# Variants of a nanobody designed against a PqqD family protein

Target, a PqqD family protein from Hyphomicrobiales: MDSAARIRQANNQVSCDLDEETVILHLENSLYYGTDRVGACIWEALRRPARIDDICAAVMERFEVDEDRCRADVAKFLDRLRAAGLLDVIA

Starting nanobody, numbered sequentially along the chain: EVQLVESGGGLVQAGGSLRLSCAASGSFSSDDEMGWYRQAPGKQRVVVASIIDSFLYQYSNSVKGRFTISRDNAKNTVYLQMNSLKPEDTAVYYCWLDNGGGGEYWGQGTQVTVSS

Computed backbone of the complex, before any changes:
């Protein structure tokens, strides 16, 4: 994922928070997705357009993780969400 | 090379429960996606549930609230806990692993039959 790219939640889903996790229903493929606490933090940061650096900052504010690990985990998580059709990439 | 061995299938009465297990061996990462597909007679093989990575998992809407996927990394084993089983859940269940760009691996399948 390009660090300059701005990304957000796609329009083709609905989601809700359940305590420590988030549930995301994909409106077109009859699948739903669940996240743990870290994934929920990332998903919330995507409610508005954000860059990967902004997402990492949000995660590190809430969780004890070093920057290199956080960036790697966030990048992989974002790639998975994009593959699932849950992200929009904005120029 | 990756090998996947399923167990835990069988015949169960509607409303009952089963727990499927899939032990993985060979060259793979704990970050590789693992999960379960199923194929009912005359139907296409479709995803049931998967652990996509440590933060993200997915389920078919048809199993919402009834099935739970989990992974024991120390044993390289993924589980599917199936509760409140319905006759519509009758299928061959396949364990599946995707190591990214390298390929997909499938188990031999285990039959689950839910009687009314």
């Amino acid at each position: 994922m390009d660090s300059a790219a701005r990304i957000r939640q796609a329009n083709n889903q609905v989601s809700c928070d359940l305590d420590e996790e988030t549930v995301i229903l994909h409106l077109e493929n009859s699948l739903y997705y669940g996240t743990d606490r870290v994934g929920a933090c990332i998903w919330e940061a995507l409610r508005r357009p954000a860059r990967i650096d902004d997402i990492c900052a949000a995660v590190m504010e809430r969780f004890e993780v070093d920057e290199d690990r956080c960036r790697a985990d966030v990048a992989k998580f974002l790639d998975r969400l994009r593959a699932a059709g849950l992200l929009d990439v904005i120029a | 090379e990756v090998q996947l061995v399923e167990s835990g299938g069988g015949l169960v009465q509607a409303g009952g429960s089963l727990r499927l297990s899939c032990a993985a061996s060979g060259s793979f990462s704990s970050d590789d996606e693992m999960g379960w597909y199923r194929q009912a007679p005359g139907k296409q093989r479709v995803v049931v549930a998967s652990i996509i990575d440590s933060f993200l998992y997915q389920y078919s809407n048809s199993v919402k609230g009834r099935f739970t996927i989990s992974r024991d990394n120390a044993k390289n084993t993924v589980y599917l806990q199936m509760n409140s089983l319905k006759p519509e859940d009758t299928a061959v269940y396949y364990c599946w692993l995707d190591n990214g760009g390298g390929g997909e691996y499938w188990g031999q399948g285990t039959q689950v039959t839910v009687s009314s």

All structures and binding effects described here are computed, not measured.

Variant 1. When Leu56Ala is introduced into the binder's CDR2, the complex is predicted to be much weaker. Leu56 packs against target Tyr33, on a strand, and Phe77 and Leu81, on a helix. Alanine is probably too short to fill this hydrophobic site, and the variant cannot be placed reliably. The starting sequence remains the working design.

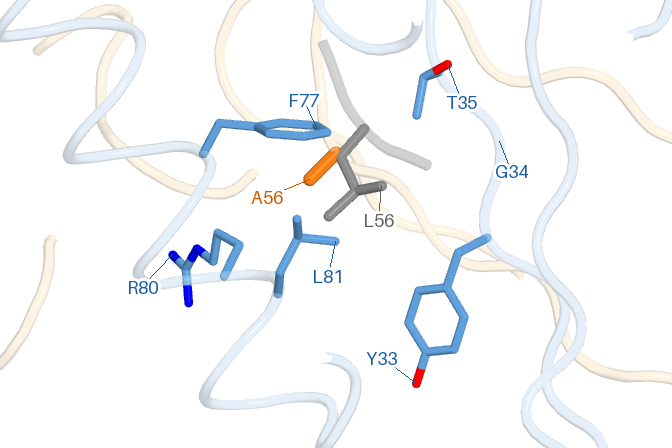
Leu56Ala near target Tyr33, Phe77 and Leu81, with the old side chain gray, the new one orange and target residues blue. In every panel, a dashed line is a polar contact in that particular model; the text goes by what most predictions agree on, which may be fewer bonds.

Variant 2. For predicted binding, Leu56Ile is detrimental. Isoleucine matches leucine in size and hydrophobicity but branches closer to the backbone, which may suit the site less well. No dependable model of the complex emerges to check this, and Leu56 stays.

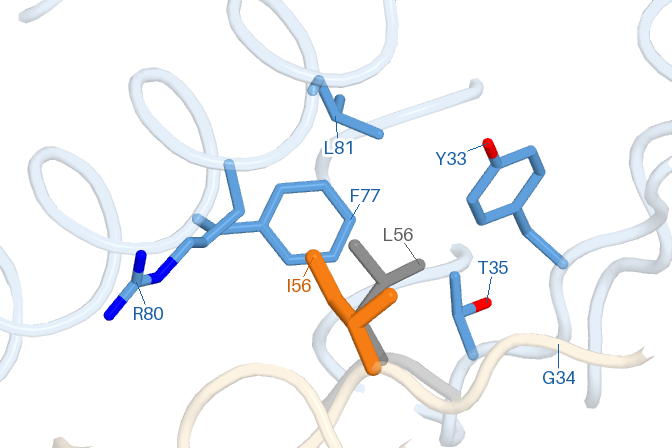
Leu56Ile near target Tyr33, Phe77 and Leu81.

Variant 3. Incorporating Asp31Asn in CDR1 and Phe55Tyr in CDR2 is expected to reduce affinity. Binder Asp31 forms a salt bridge with target Lys76, which neutral asparagine cannot supply. Phe55 lies against target Asp36, Val38, Asp73 and Phe77, where an added hydroxyl may be hard to accommodate. The new arrangement is uncertain, either edit could be responsible, and neither is kept.

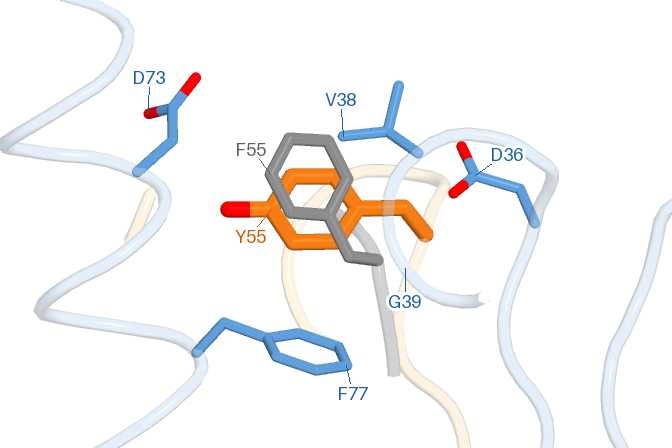
Phe55Tyr near target Asp36, Val38, Asp73 and Phe77.

Variant 4. Leu56His is flagged for a large predicted loss of affinity. It puts a flat, polar ring where leucine meets three largely nonpolar target side chains, a likely mismatch in both shape and chemistry. The binder's placement is unresolved, and the edit is dropped.

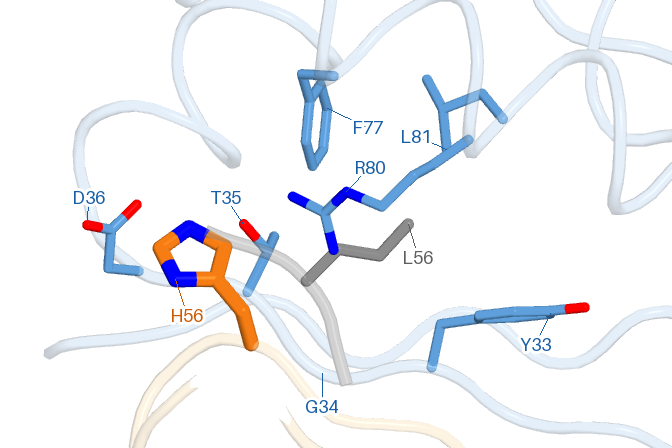
Leu56His near target Tyr33, Phe77 and Leu81.

Variant 5. Once Phe55Tyr and Tyr57Thr are introduced, the modelled interaction weakens. Binder residues 55 and 57 form backbone hydrogen bonds with target Asp36 and Gly34, respectively, but no trustworthy structure shows whether these survive. Tyr55 now appears in two unfavorable pairs, which is suggestive without isolating it. The working design is unchanged.

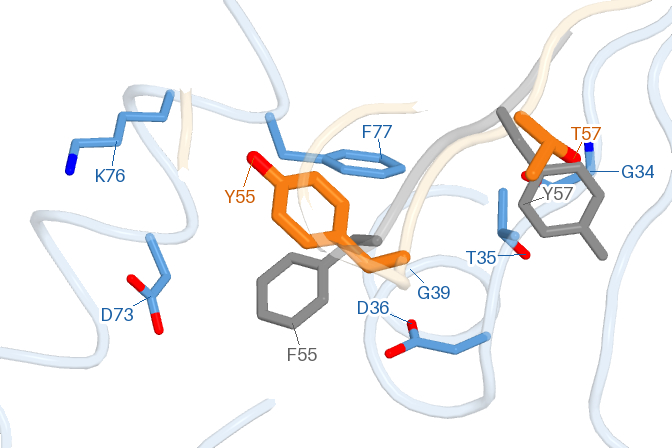
Phe55Tyr and Tyr57Thr near target Gly34, Asp36 and Phe77.

Variant 6. With Ile52Leu in CDR2, the predicted interaction is greatly reinforced. Ile52 packs against target Tyr33 and Arg80; leucine keeps the Tyr33 contact and forms a backbone hydrogen bond to Arg80. Two salt bridges also appear, from binder Glu33 to target Arg80 and from binder Asp53 to target Lys76. Moving the branch point may let the loop settle better against the helix. This becomes the working design.

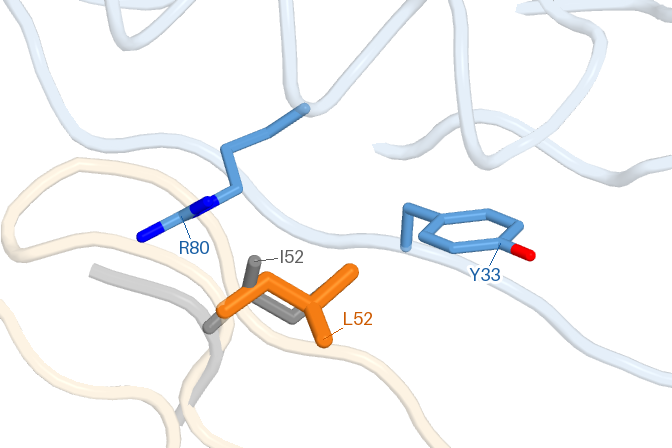
Ile52Leu beside target Tyr33 and Arg80.

Variant 7. When Tyr57Thr is introduced alone, the modelled complex is tighter. Threonine retains the backbone pairing with target Gly34 and adds a side-chain hydrogen bond to that residue's backbone, which its short reach seems to suit. Binder Leu52 trades its Tyr33 contact and hydrogen bond for packing against target Lys76 and Arg80, while binder Asp53 comes close to the like-charged target Asp73. The edit is kept, and its benefit here casts further suspicion on Tyr55 in variant 5.

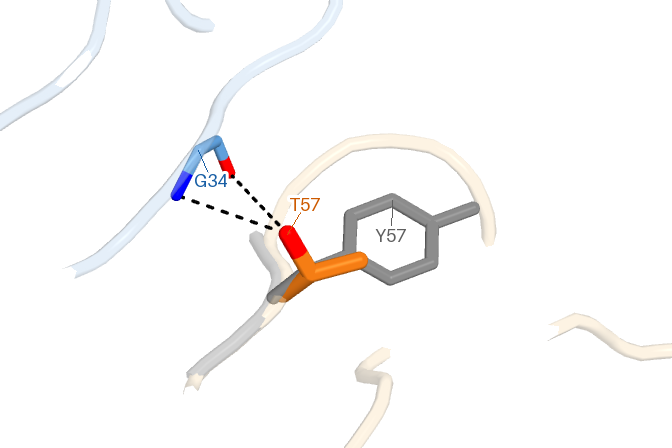
Tyr57Thr beside target Gly34.

Variant 8. For predicted binding, the CDR2 pair Asp53Thr and Phe55Ser is beneficial. Thr53 gives up the salt bridge to target Lys76 but removes the charge near Asp73, and packs against Lys76 and Arg80. Ser55 covers less surface than phenylalanine, yet still touches target Phe77 and adds a side-chain hydrogen bond to Asp36 alongside the backbone one. Small, neutral polar groups may suit this region of mixed charge. Both edits are carried forward, their separate contributions unknown.

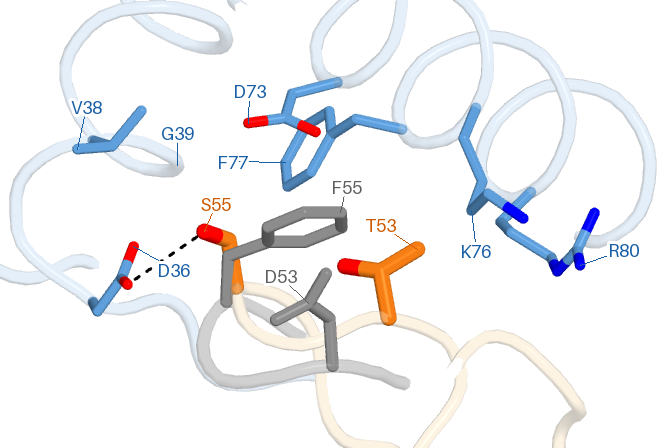
Phe55Ser and Asp53Thr near target Asp36, Asp73, Lys76, Phe77 and Arg80.

Variant 9. Incorporating Thr53His is expected to reduce affinity sharply. Threonine's packing against target Lys76 and Arg80 gives way to a glancing contact with Arg69. Binder Asp31 switches its salt bridge from Lys76 to Arg69, and binder Leu52 loses its Tyr33 contact and its hydrogen bond to Arg80. The bulkier ring appears to disturb the neighboring loops, so Thr53 stays.

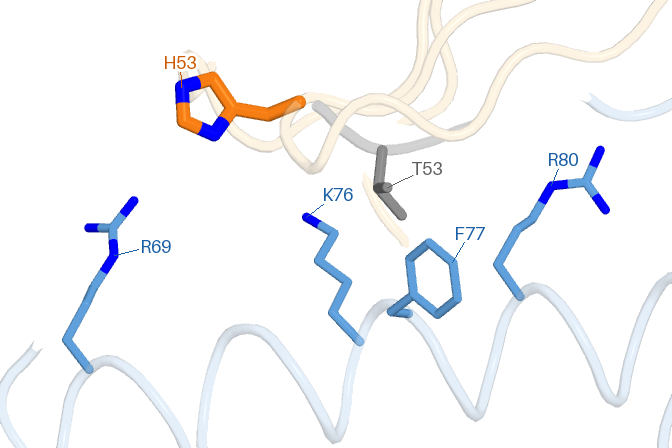
Thr53His near target Arg69, Lys76 and Arg80.

Variant 10. Gln58Glu in CDR2 is flagged as making little difference to predicted affinity. The two side chains are similar in shape, and both pack against target Leu31 and Tyr33 and hydrogen-bond to Tyr33. Elsewhere, binder Asp31 exchanges its salt bridge with target Lys76 for a backbone hydrogen bond. The edit is not adopted here.

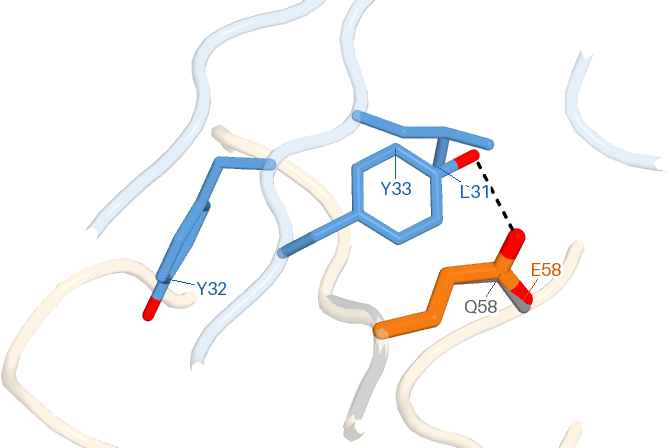
Gln58Glu beside target Leu31 and Tyr33.

Variant 11. Once Leu56Gly and Tyr59Leu are introduced, the modelled interaction weakens greatly. Glycine leaves no side chain to meet target Phe77 and Leu81, and leucine replaces the CDR2 ring that rests on target Tyr32. The complex cannot be modelled with confidence. The result for Ala56 suggests that glycine could suffice for the loss, leaving the effect of Leu59 unknown. Both are discarded.

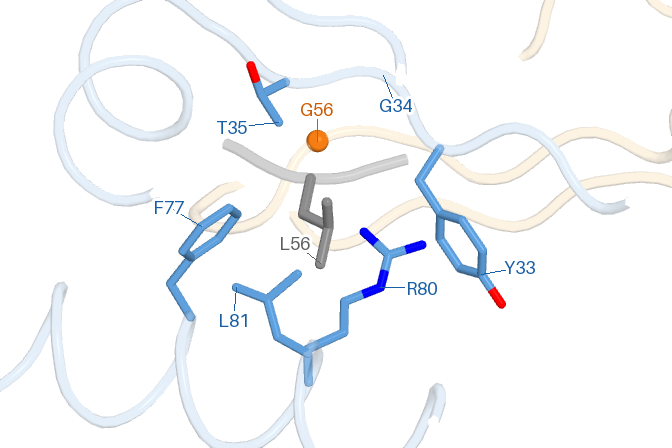
Leu56Gly near target Tyr33, Phe77 and Leu81.

Variant 12. With Leu56Phe, the predicted interaction is severely undermined. The ring reaches target Tyr33 and Arg80 as well as Phe77 and Leu81, but binder Leu52 loses its Tyr33 contact and Arg80 hydrogen bond, and binder Thr53 leaves target Lys76. An oversized side chain may gain contacts by displacing its neighbors. Leu56 is retained.

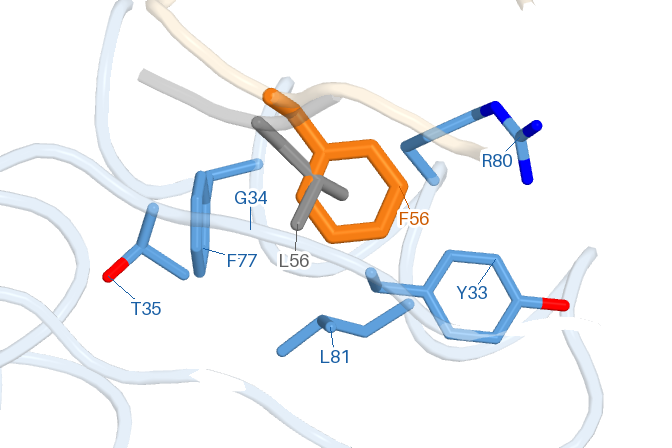
Leu56Phe among target Tyr33, Phe77, Arg80 and Leu81.

Variant 13. When Glu33Ala in CDR1 and Gln58Glu are introduced together, the complex is predicted to be tighter. Glu58 preserves glutamine's contacts. Binder Ala33 only grazes target Arg80, giving up a salt bridge, but Asp98 in CDR3 now forms both a salt bridge and a backbone hydrogen bond with that arginine. Because Gln58Glu alone changes little, the gain probably comes from alanine making way for Asp98, although the edits may cooperate. Both enter the working design.

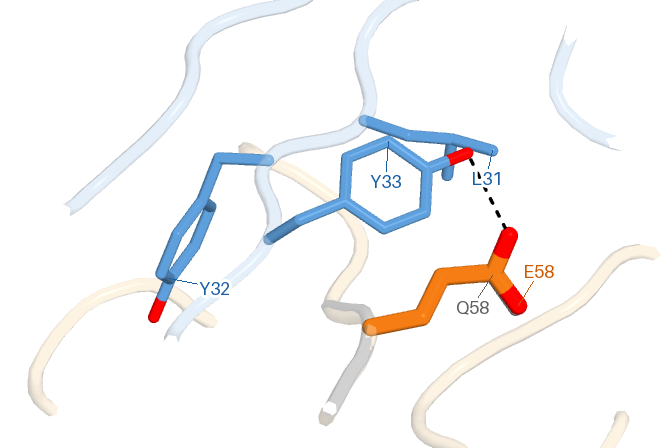
Gln58Glu beside target Leu31, Tyr32 and Tyr33.

Variant 14. For predicted binding, combining Leu52Ile and Leu56Ile is strongly detrimental. Both isoleucines touch the same target residues as the leucines, and Ile52 even adds a backbone hydrogen bond to Arg80, so the contacts do not explain the loss. It does agree with variants 2 and 6, which favor leucine at each position separately. Both leucines stay.

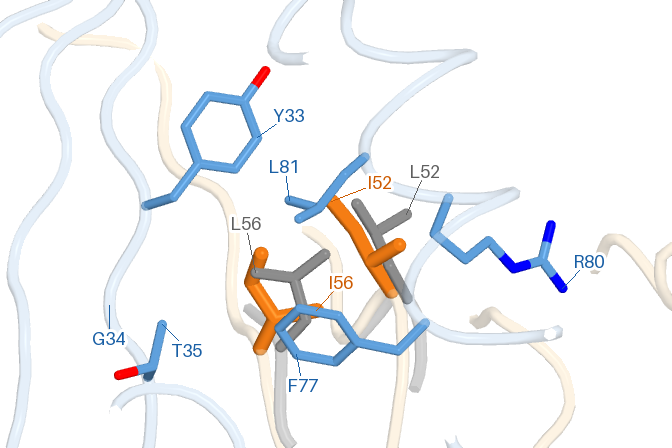
Leu56Ile and Leu52Ile near target Tyr33, Phe77, Arg80 and Leu81.

Variant 15. Incorporating Ser55Tyr and Leu56Phe is expected to lower affinity greatly. Tyr55 packs against target Asp36, Gly39 and Phe77 and hydrogen-bonds to the Asp73 backbone, but forfeits serine's side-chain bond to Asp36. Phe56 again extends to target Arg80, and binder Asp31 loses its salt bridge with target Lys76. Since Phe56 alone gives a large predicted loss, the role of Tyr55 is unclear. Neither is kept.

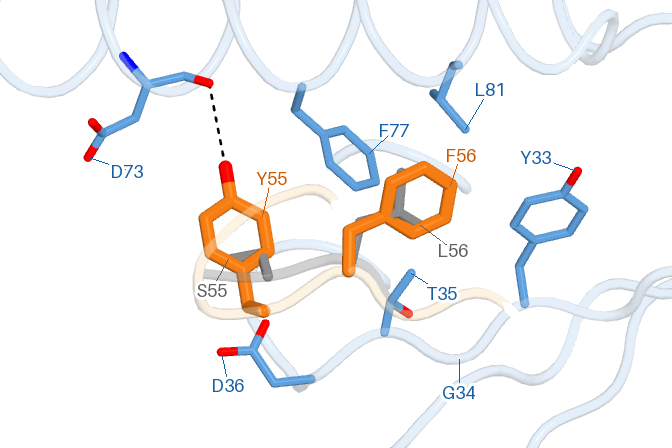
Ser55Tyr and Leu56Phe near target Tyr33, Asp36, Asp73, Phe77 and Leu81.

Variant 16. Leu52Glu with Glu58Ser is flagged for a predicted loss of affinity. Glu52 gains a salt bridge to target Arg80 but leaves Tyr33, while the shorter Ser58 loses the Leu31 contact and the hydrogen bond to Tyr33. Binder Asp31, Thr57 and Asp98 each lose a polar interaction as well. The new charge pair apparently cannot offset these losses, though the two edits cannot be separated. Both are dropped.

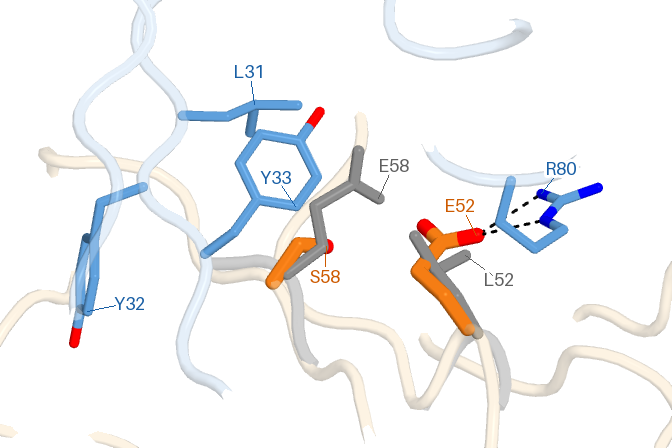
Glu58Ser and Leu52Glu near target Leu31, Tyr33 and Arg80.

The best design overall is variant 13, carrying Glu33Ala, Ile52Leu, Asp53Thr, Phe55Ser, Tyr57Thr and Gln58Glu. Its interface is modelled with confidence, and it is predicted to bind far better than the starting nanobody.

Final sequence: EVQLVESGGGLVQAGGSLRLSCAASGSFSSDDAMGWYRQAPGKQRVVVASILTSSLTEYSNSVKGRFTISRDNAKNTVYLQMNSLKPEDTAVYYCWLDNGGGGEYWGQGTQVTVSS

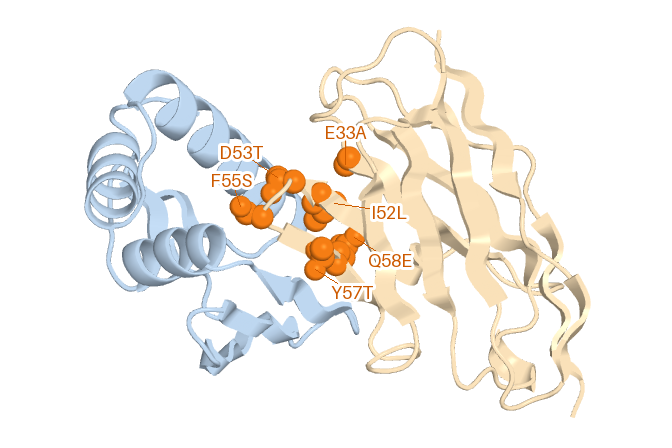
The final complex, with the target pale blue, the binder pale orange and side chains that differ from the start as orange spheres.

The predictions favor a binder that follows the edge of the target's strand, with residues 55, 57, 59 and 61 pairing backbone to backbone with target Asp36, Gly34, Tyr32 and Ser30. Along this edge, threonine is favored at 57, serine at 55 is part of a favorable pair, and glutamine or glutamate serves at 58. Binder Tyr59 and framework Lys64 cover target Tyr32, and framework Val47 meets target Leu31.

Between strand and helix, the models favor leucine at binder 52, against Tyr33 and Arg80, and at 56, against Tyr33, Phe77 and Leu81. On the helix, they favor a compact threonine at 53, with binder Asp31 and Asp98 pairing with target Lys76 and Arg80 and a small residue at binder 33 apparently leaving room. They disfavor smaller, polar or aromatic replacements at 56, isoleucine at 52 or 56, and histidine at 53. Tyrosine at 55 and glutamate at 52 are suspect, but appear only alongside other edits.